Engineer: The target is a bacterial carboxypeptidase regulatory-like domain-containing protein.

Target sequence: MKCFSAFLLPLIFVIGCGGSNTHPLNGTVFFKGGTEPAKELFGYSITLEPEAPNAEGKKNSGSGLIAADGTFKISTFEQNDGAVPGKHKVAITPPVQNGDGPAPKPLIPSRYGDLGTSGLIINVEAGKPDVKLEVSKK

Starting minibinder: QEIDYKSLSKKQRRRIRRAIKRAAGVKDDDDDENDKSYRNFEVYPDGKYFPVLGLYDGKWYNVRVPAQ

Predicted structure:
Amino acid sequence: MKCFSAFLLPLIFVIGCGGSNTHPLNGTVFFKGGTEPAKELFGYSITLEPEAPNAEGKKNSGSGLIAADGTFKISTFEQNDGAVPGKHKVAITPPVQNGDGPAPKPLIPSRYGDLGTSGLIINVEAGKPDVKLEVSKK
Amino acid sequence: QEIDYKSLSKKQRRRIRRAIKRAAGVKDDDDDENDKSYRNFEVYPDGKYFPVLGLYDGKWYNVRVPAQ
């Protein structure tokens, strides 16, 4: 009779990091009533916060800068990896001035800079990486 | 045009980290280039000031720093 090793090794699976998948998310910002990207918002940031926490109770937020052409790409965990799936509250905020120069004049109403007042929502879905955002001019 | 944060001068990188800590309300006298709390910088140098977006201690900060 052959001896055999009992391979009842610990079934500790490394599953703890599997819940953080993202979907690519790229977009363009427009002013309401305009047909061209809001290039004046260059340097503003877009921040996404999931409406619902994940299985670990976390709301993993993504963000991106608005580029000179009015486009943006979202990063959450790695550069340009996009956002976690689901609905996100969205805020658009000017950069905080650091240095002696004057702060830029506000170009959009301040309500857009607060996730609770912006009224902007993005639903992040696999295979739908392109989104549009519209904001009022101030 | 976006530029890699690591390609910036040591002075410019320190200026960016200081600006992010100031925006976060954190005392900046403990600055450390190797602090792993900093991740994912977007830098668009243009004109006298340029915008920077960086992740610090799990939160995003958007600051505008002098180019020189």

Analyst: Every structure and binding outcome here is computed rather than measured.

Engineer: What consequence do the binder mutations R64N and P66L have for binding?

Analyst: Essentially none is predicted, so the starting design remains the incumbent. In the binder's third strand, R64 lies against target P95 and P104 and hydrogen-bonds with V96, Q97 and N98. Asparagine keeps only the P95 contact, while binder position 66 stays at the margin. The contacts don't explain why these losses cost so little.

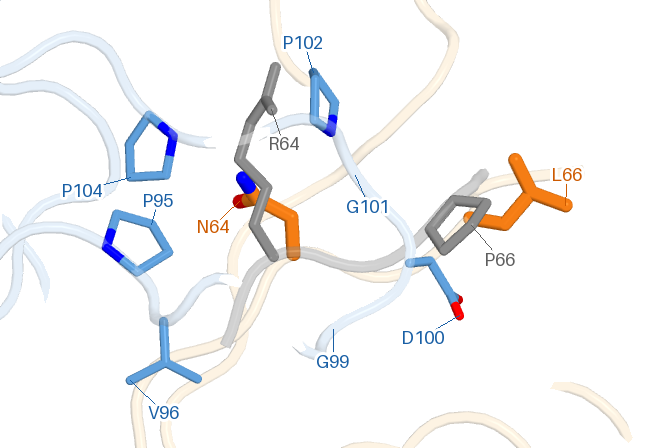
R64N and P66L near target P95, V96, D100 and P104, with old side chains gray, new ones orange and target residues blue. These views use one predicted model apiece and draw its polar contacts as dashes; a bond that most other predictions lack is treated as absent in the text.

Engineer: What happens to binding if we go with N62S and R64T?

Analyst: Predicted binding gets far weaker, and the design has no reliable placement on the target. Binder N62 hydrogen-bonds to target S45 and the G43 backbone, and pairs backbone to backbone with V96. Serine may be too short to replace the amide, though R64T could also be responsible.

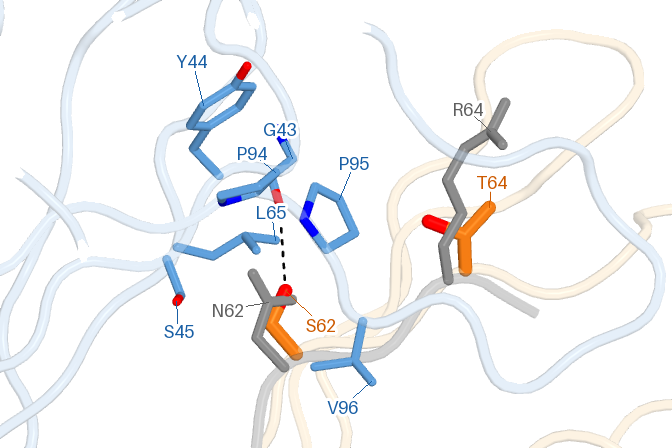
N62S and R64T beside target G43, S45, P95 and V96.

Engineer: Do Y49F and P51R reduce how well the binder holds on?

Analyst: Yes, the predicted hold is greatly reduced, with no dependable bound arrangement. In the binder's second strand, Y49 hydrogen-bonds to the target's G101 backbone, and P51 rests against target F42 and G43. Phenylalanine lacks the hydroxyl, and arginine brings bulk and charge to a largely nonpolar spot. Either could be the cause.

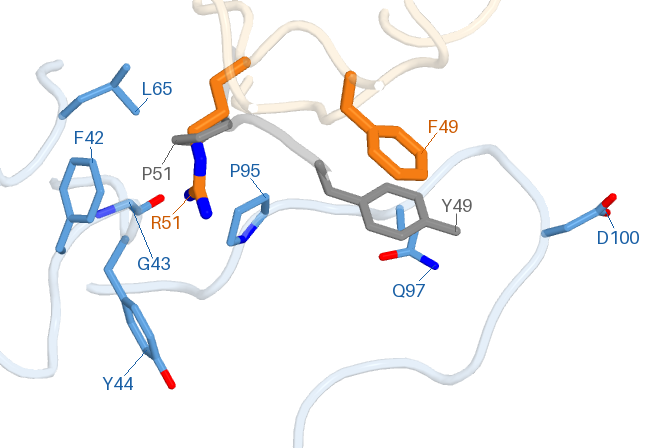
Y49F and P51R with target F42, G43, P95 and D100.

Engineer: How does binding shift, if at all, with L53Q?

Analyst: It shifts sharply downward in the prediction, and no convincing complex forms. L53, in the binder's second strand, covers target S63, G64 and L65. Glycine leaves a flat patch that leucine can seal, and burying a polar amide there is probably costly.

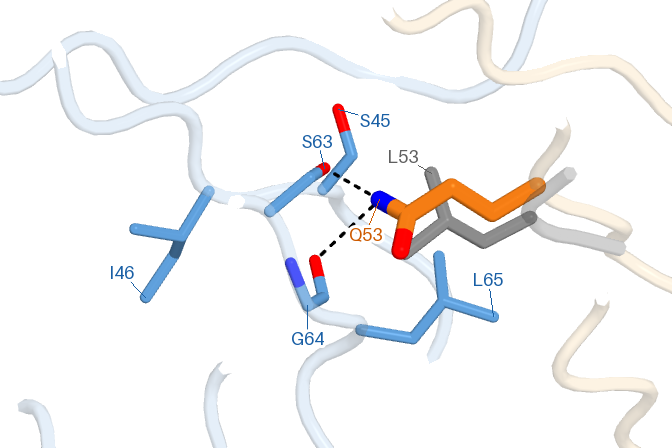
L53Q facing target S63, G64 and L65.

Engineer: What consequence does E42Q have?

Analyst: Predicted binding becomes stronger, and this design is now the incumbent. In the binder's first strand, both residues touch target L65 and hydrogen-bond to its backbone. A neutral amide may be easier to bury there than a carboxylate. Elsewhere, binder R22 gains a hydrogen bond to target N98, while binder E2 and P51 lose contact with target Q79 and F42, respectively.

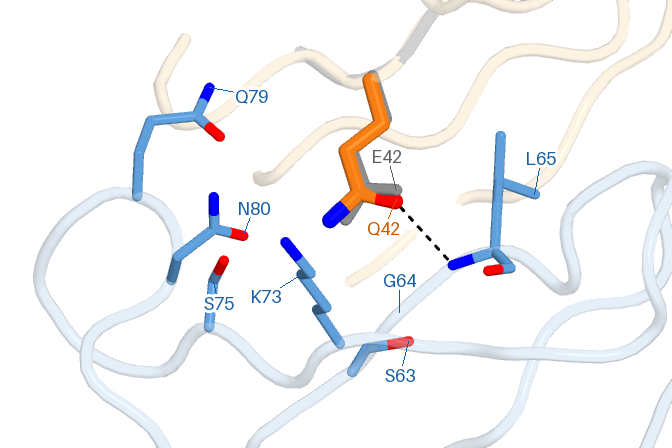
E42Q beside target G64, L65, K73 and S75.

Engineer: What happens if we add F41N to that?

Analyst: Modelled binding gets much weaker. This binder loop residue bonds to target Q79 through its backbone, and asparagine keeps that bond, so the contacts don't account for the drop. The ring may support the binder's own fold.

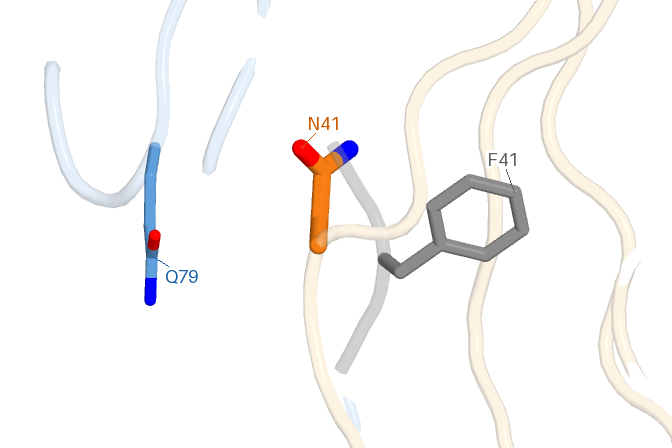
F41N next to target Q79.

Engineer: Does V52M loosen the binder's hold?

Analyst: Yes, the computed hold is much reduced. Either side chain only grazes target L65 from the second strand. Elsewhere, binder N40 loses its hydrogen bond to target F77, and binder W60 loses touch with target T76. Replacing a compact, strand-favoring valine might disturb the sheet that presents the binding residues.

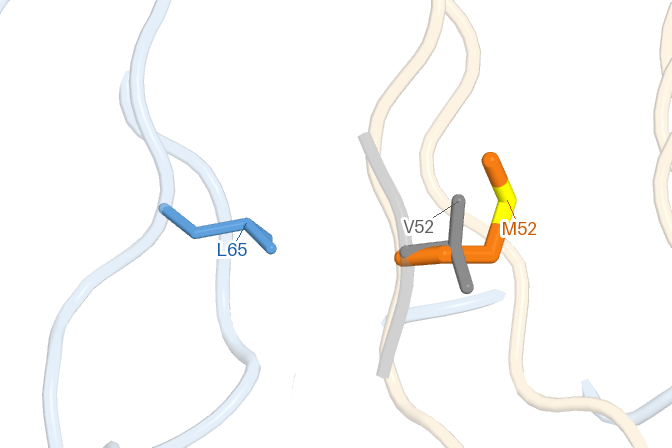
V52M near target L65.

Engineer: Can you tell me how binding shifts with R39N and P66H?

Analyst: It is predicted to shift downward. Binder loop residue R39 hydrogen-bonds to the target's F77 backbone and forms a salt bridge with E78, whereas the short, neutral asparagine merely brushes F77. Position 66 stays peripheral, but some binder contacts with target V96 and N98 disappear. The lost charge pair plausibly contributes, though the mutations can't be separated.

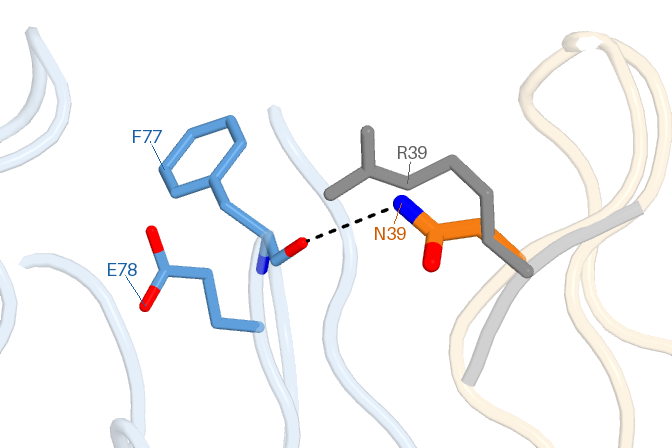
R39N beside target F77 and E78.

Engineer: What does D46K do to binding?

Analyst: Predicted binding is about unchanged, so the E42Q design stays the incumbent. Both residues lean on target F42 from the first strand, which suggests that the sign of the charge matters little here. Some contacts with target V96 and N98 drop out without evident cost.

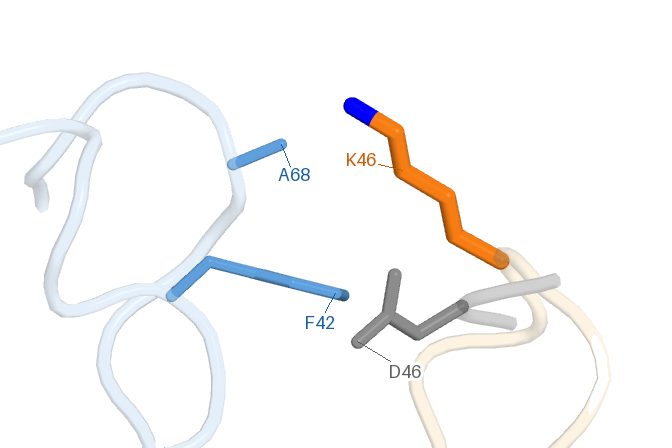
D46K with target F42 and A68.

Engineer: What happens if we go with R39K and Y44E?

Analyst: Binding is expected to get far weaker. Lysine keeps the positive charge but loses arginine's bonds to target F77 and E78. In the binder's first strand, Y44 spans target F42, L65 and A67, while glutamate loses L65 and sets a charge against a hydrophobic patch. Both changes could contribute.

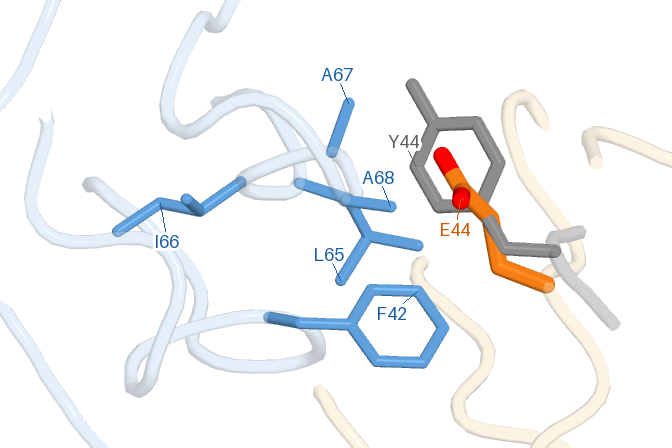
Y44E facing target F42, L65 and A67.

Engineer: Does N40H reduce the hold on the target?

Analyst: Yes, the predicted hold is reduced. Binder loop residue N40 hydrogen-bonds to the target's F77 backbone and sits against E78, but histidine only skims Q79. The ring may fit this loop poorly, although contacts are also gained and lost elsewhere.

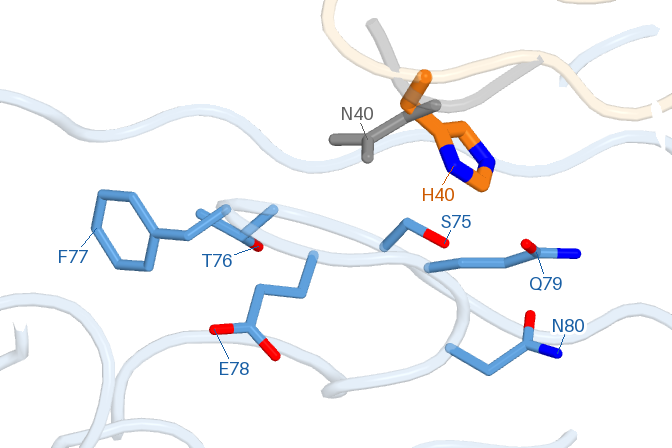
N40H beside target F77, E78 and Q79.

Engineer: How does binding shift with A19L and V52A?

Analyst: Downward, according to the prediction. In the binder's helix, leucine meets target N98 as alanine does, but binder R22 and R64 lose their hydrogen bonds to that residue. Position 52 still has only glancing contact with target L65. Leucine may crowd the target loop, or alanine may support the binder's sheet less well than valine.

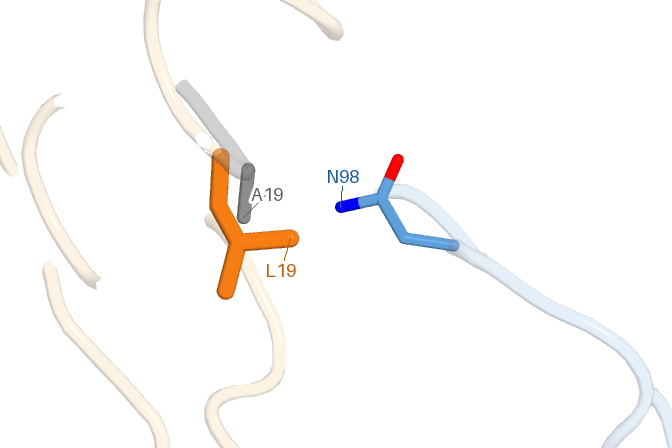
A19L next to target N98.

Engineer: What consequence do D46E and L53F have?

Analyst: Computed binding becomes far weaker, with no trustworthy bound position. Binder position 46, beside target F42, tolerates lysine, so suspicion falls on L53F without proof. A rigid ring may not fit over target S63, G64 and L65. Together with L53Q, this suggests that both size and hydrophobicity matter there.

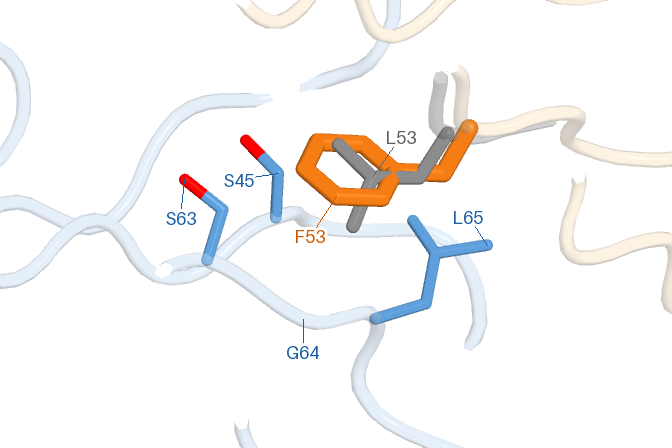
L53F with target S45, S63, G64 and L65.

Engineer: What happens to binding with N62I?

Analyst: It gets much weaker in the prediction, and the binder's placement becomes uncertain. Isoleucine's side chain cannot hydrogen-bond to target G43 or S45, and its branching might disturb the backbone pairing with target V96. This isolates position 62 and suggests that its amide is important.

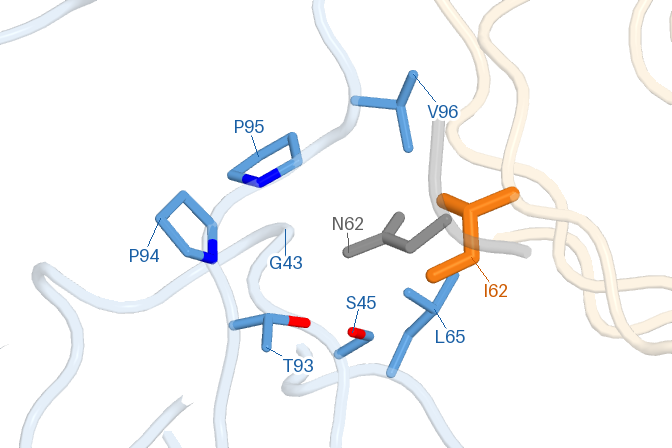
N62I among target G43, S45, T93, P95 and V96.

Engineer: Does W60S reduce how well the binder holds on?

Analyst: No, the modelled hold is roughly unaffected, and the incumbent stays. W60, in the binder's third strand, hydrogen-bonds to the target's S61 backbone and spreads over S61 to S63, S75 and T76. Serine just reaches target T47 and S63. New contacts from binder N40 to target S75 and binder P51 to target F42 might compensate, but others vanish, so the tolerance is largely unexplained.

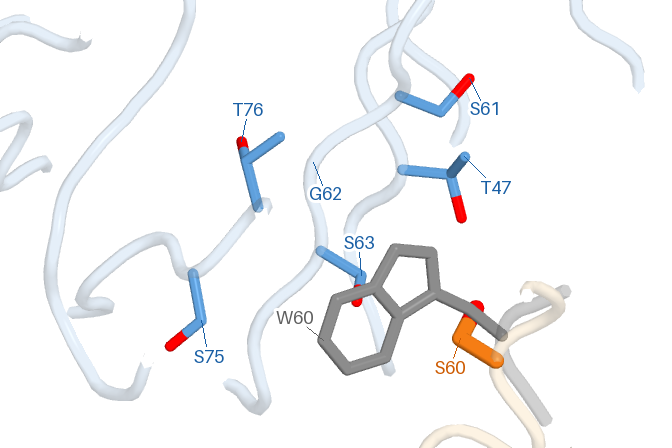
W60S near target T47, S61, S63 and S75.

Engineer: How does binding shift, if at all, with D30E and G54A?

Analyst: Predicted binding shifts upward, and both join E42Q in the incumbent. Neither loop position 30 nor second-strand position 54 keeps up a target contact, before or after. Binder R64 gains contact with target P104, while binder N40 loses its bond to target F77 and binder W60 leaves target T76. That gives no clear explanation. Alanine may stiffen the strand, but neither mutation can be credited alone.

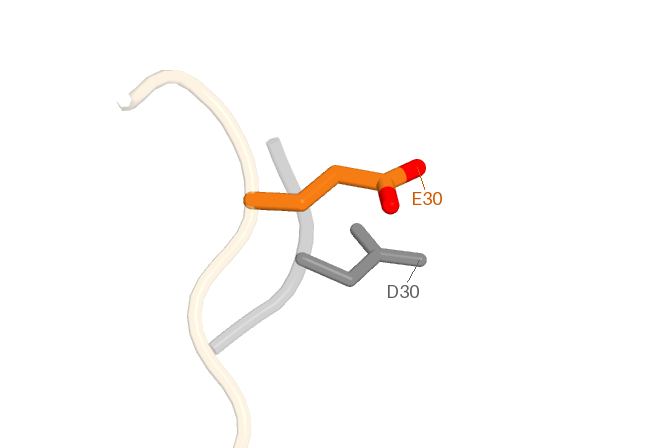
D30E, with no target residue close enough to draw.

Engineer: What consequence does Q42P have?

Analyst: Binding is predicted to become far weaker, and no credible complex emerges. Binder Q42 touches target L65 and hydrogen-bonds to its backbone. Proline has neither the side-chain amide nor a backbone NH, so it probably removes that bond and distorts the first strand.

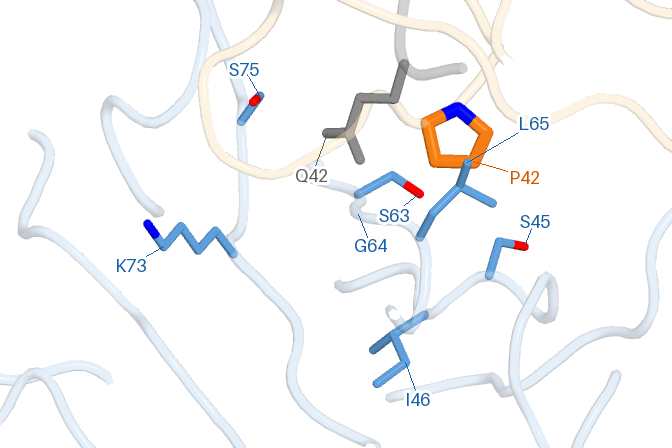
Q42P, laid onto the earlier design's pose, near target S63, G64 and L65.

Engineer: What happens if we go with P51L?

Analyst: Predicted binding improves greatly, making this design the incumbent. Before the mutation, binder P51 touches only target G43, whereas leucine reaches F42 as well. It probably covers that aromatic ring better, and its backbone NH may suit the second strand. Binder Y49 loses its bond to target G101, and binder R64 settles against target Q97 instead of P104. The earlier design with arginine here suggests that length alone is not enough, though it also carries Y49F.

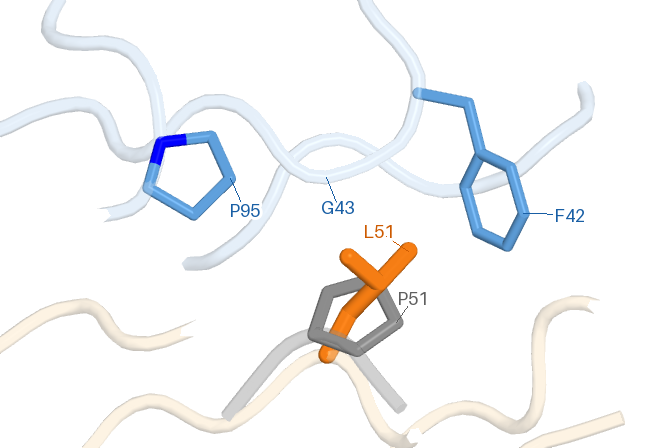
P51L beside target F42, G43 and P95.

Engineer: Which design is best overall, and what does this target want from a binder?

Analyst: The best carries D30E, E42Q, P51L and G54A, and is predicted to bind far better than the start, with a confidently modelled interface.

Final sequence: QEIDYKSLSKKQRRRIRRAIKRAAGVKDDEDDENDKSYRNFQVYPDGKYFLVLALYDGKWYNVRVPAQ

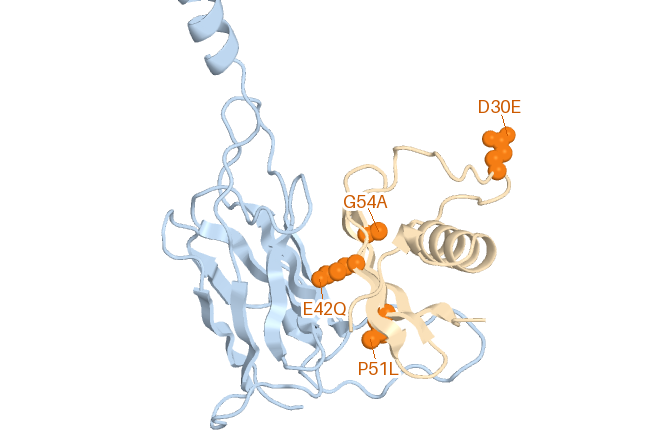
The whole final complex, with the target pale blue, the binder pale orange and side chains that differ from the start as orange spheres.

Analyst: The predictions favor a sheet that lays hydrophobic side chains over target F42, G43 and S63 to L65. That means leucine at binder positions 51 and 53, and probably tyrosine at 44. Beside them, they favor neutral amides that bond to exposed target backbone: binder Q42 to target L65, and binder N62 to target G43 and T93, as well as to S45. The binder's third strand pairs with the target's backbone at V96 and N98, while binder R39 and N40 appear to suit target F77 and E78.

Behind the interface, they favor keeping binder F41 and V52 and taking E30 and A54 together. Binder positions 46, 60, 64 and 66 each tolerate a substitution, so a well-connected residue is not always essential. They disfavor proline at 42, glutamine at 53, isoleucine at 62 and histidine at 40. On the less certain evidence of paired mutations, they also disfavor an aromatic ring at 53 and charged side chains at 44 or 51, against the target's hydrophobic patch.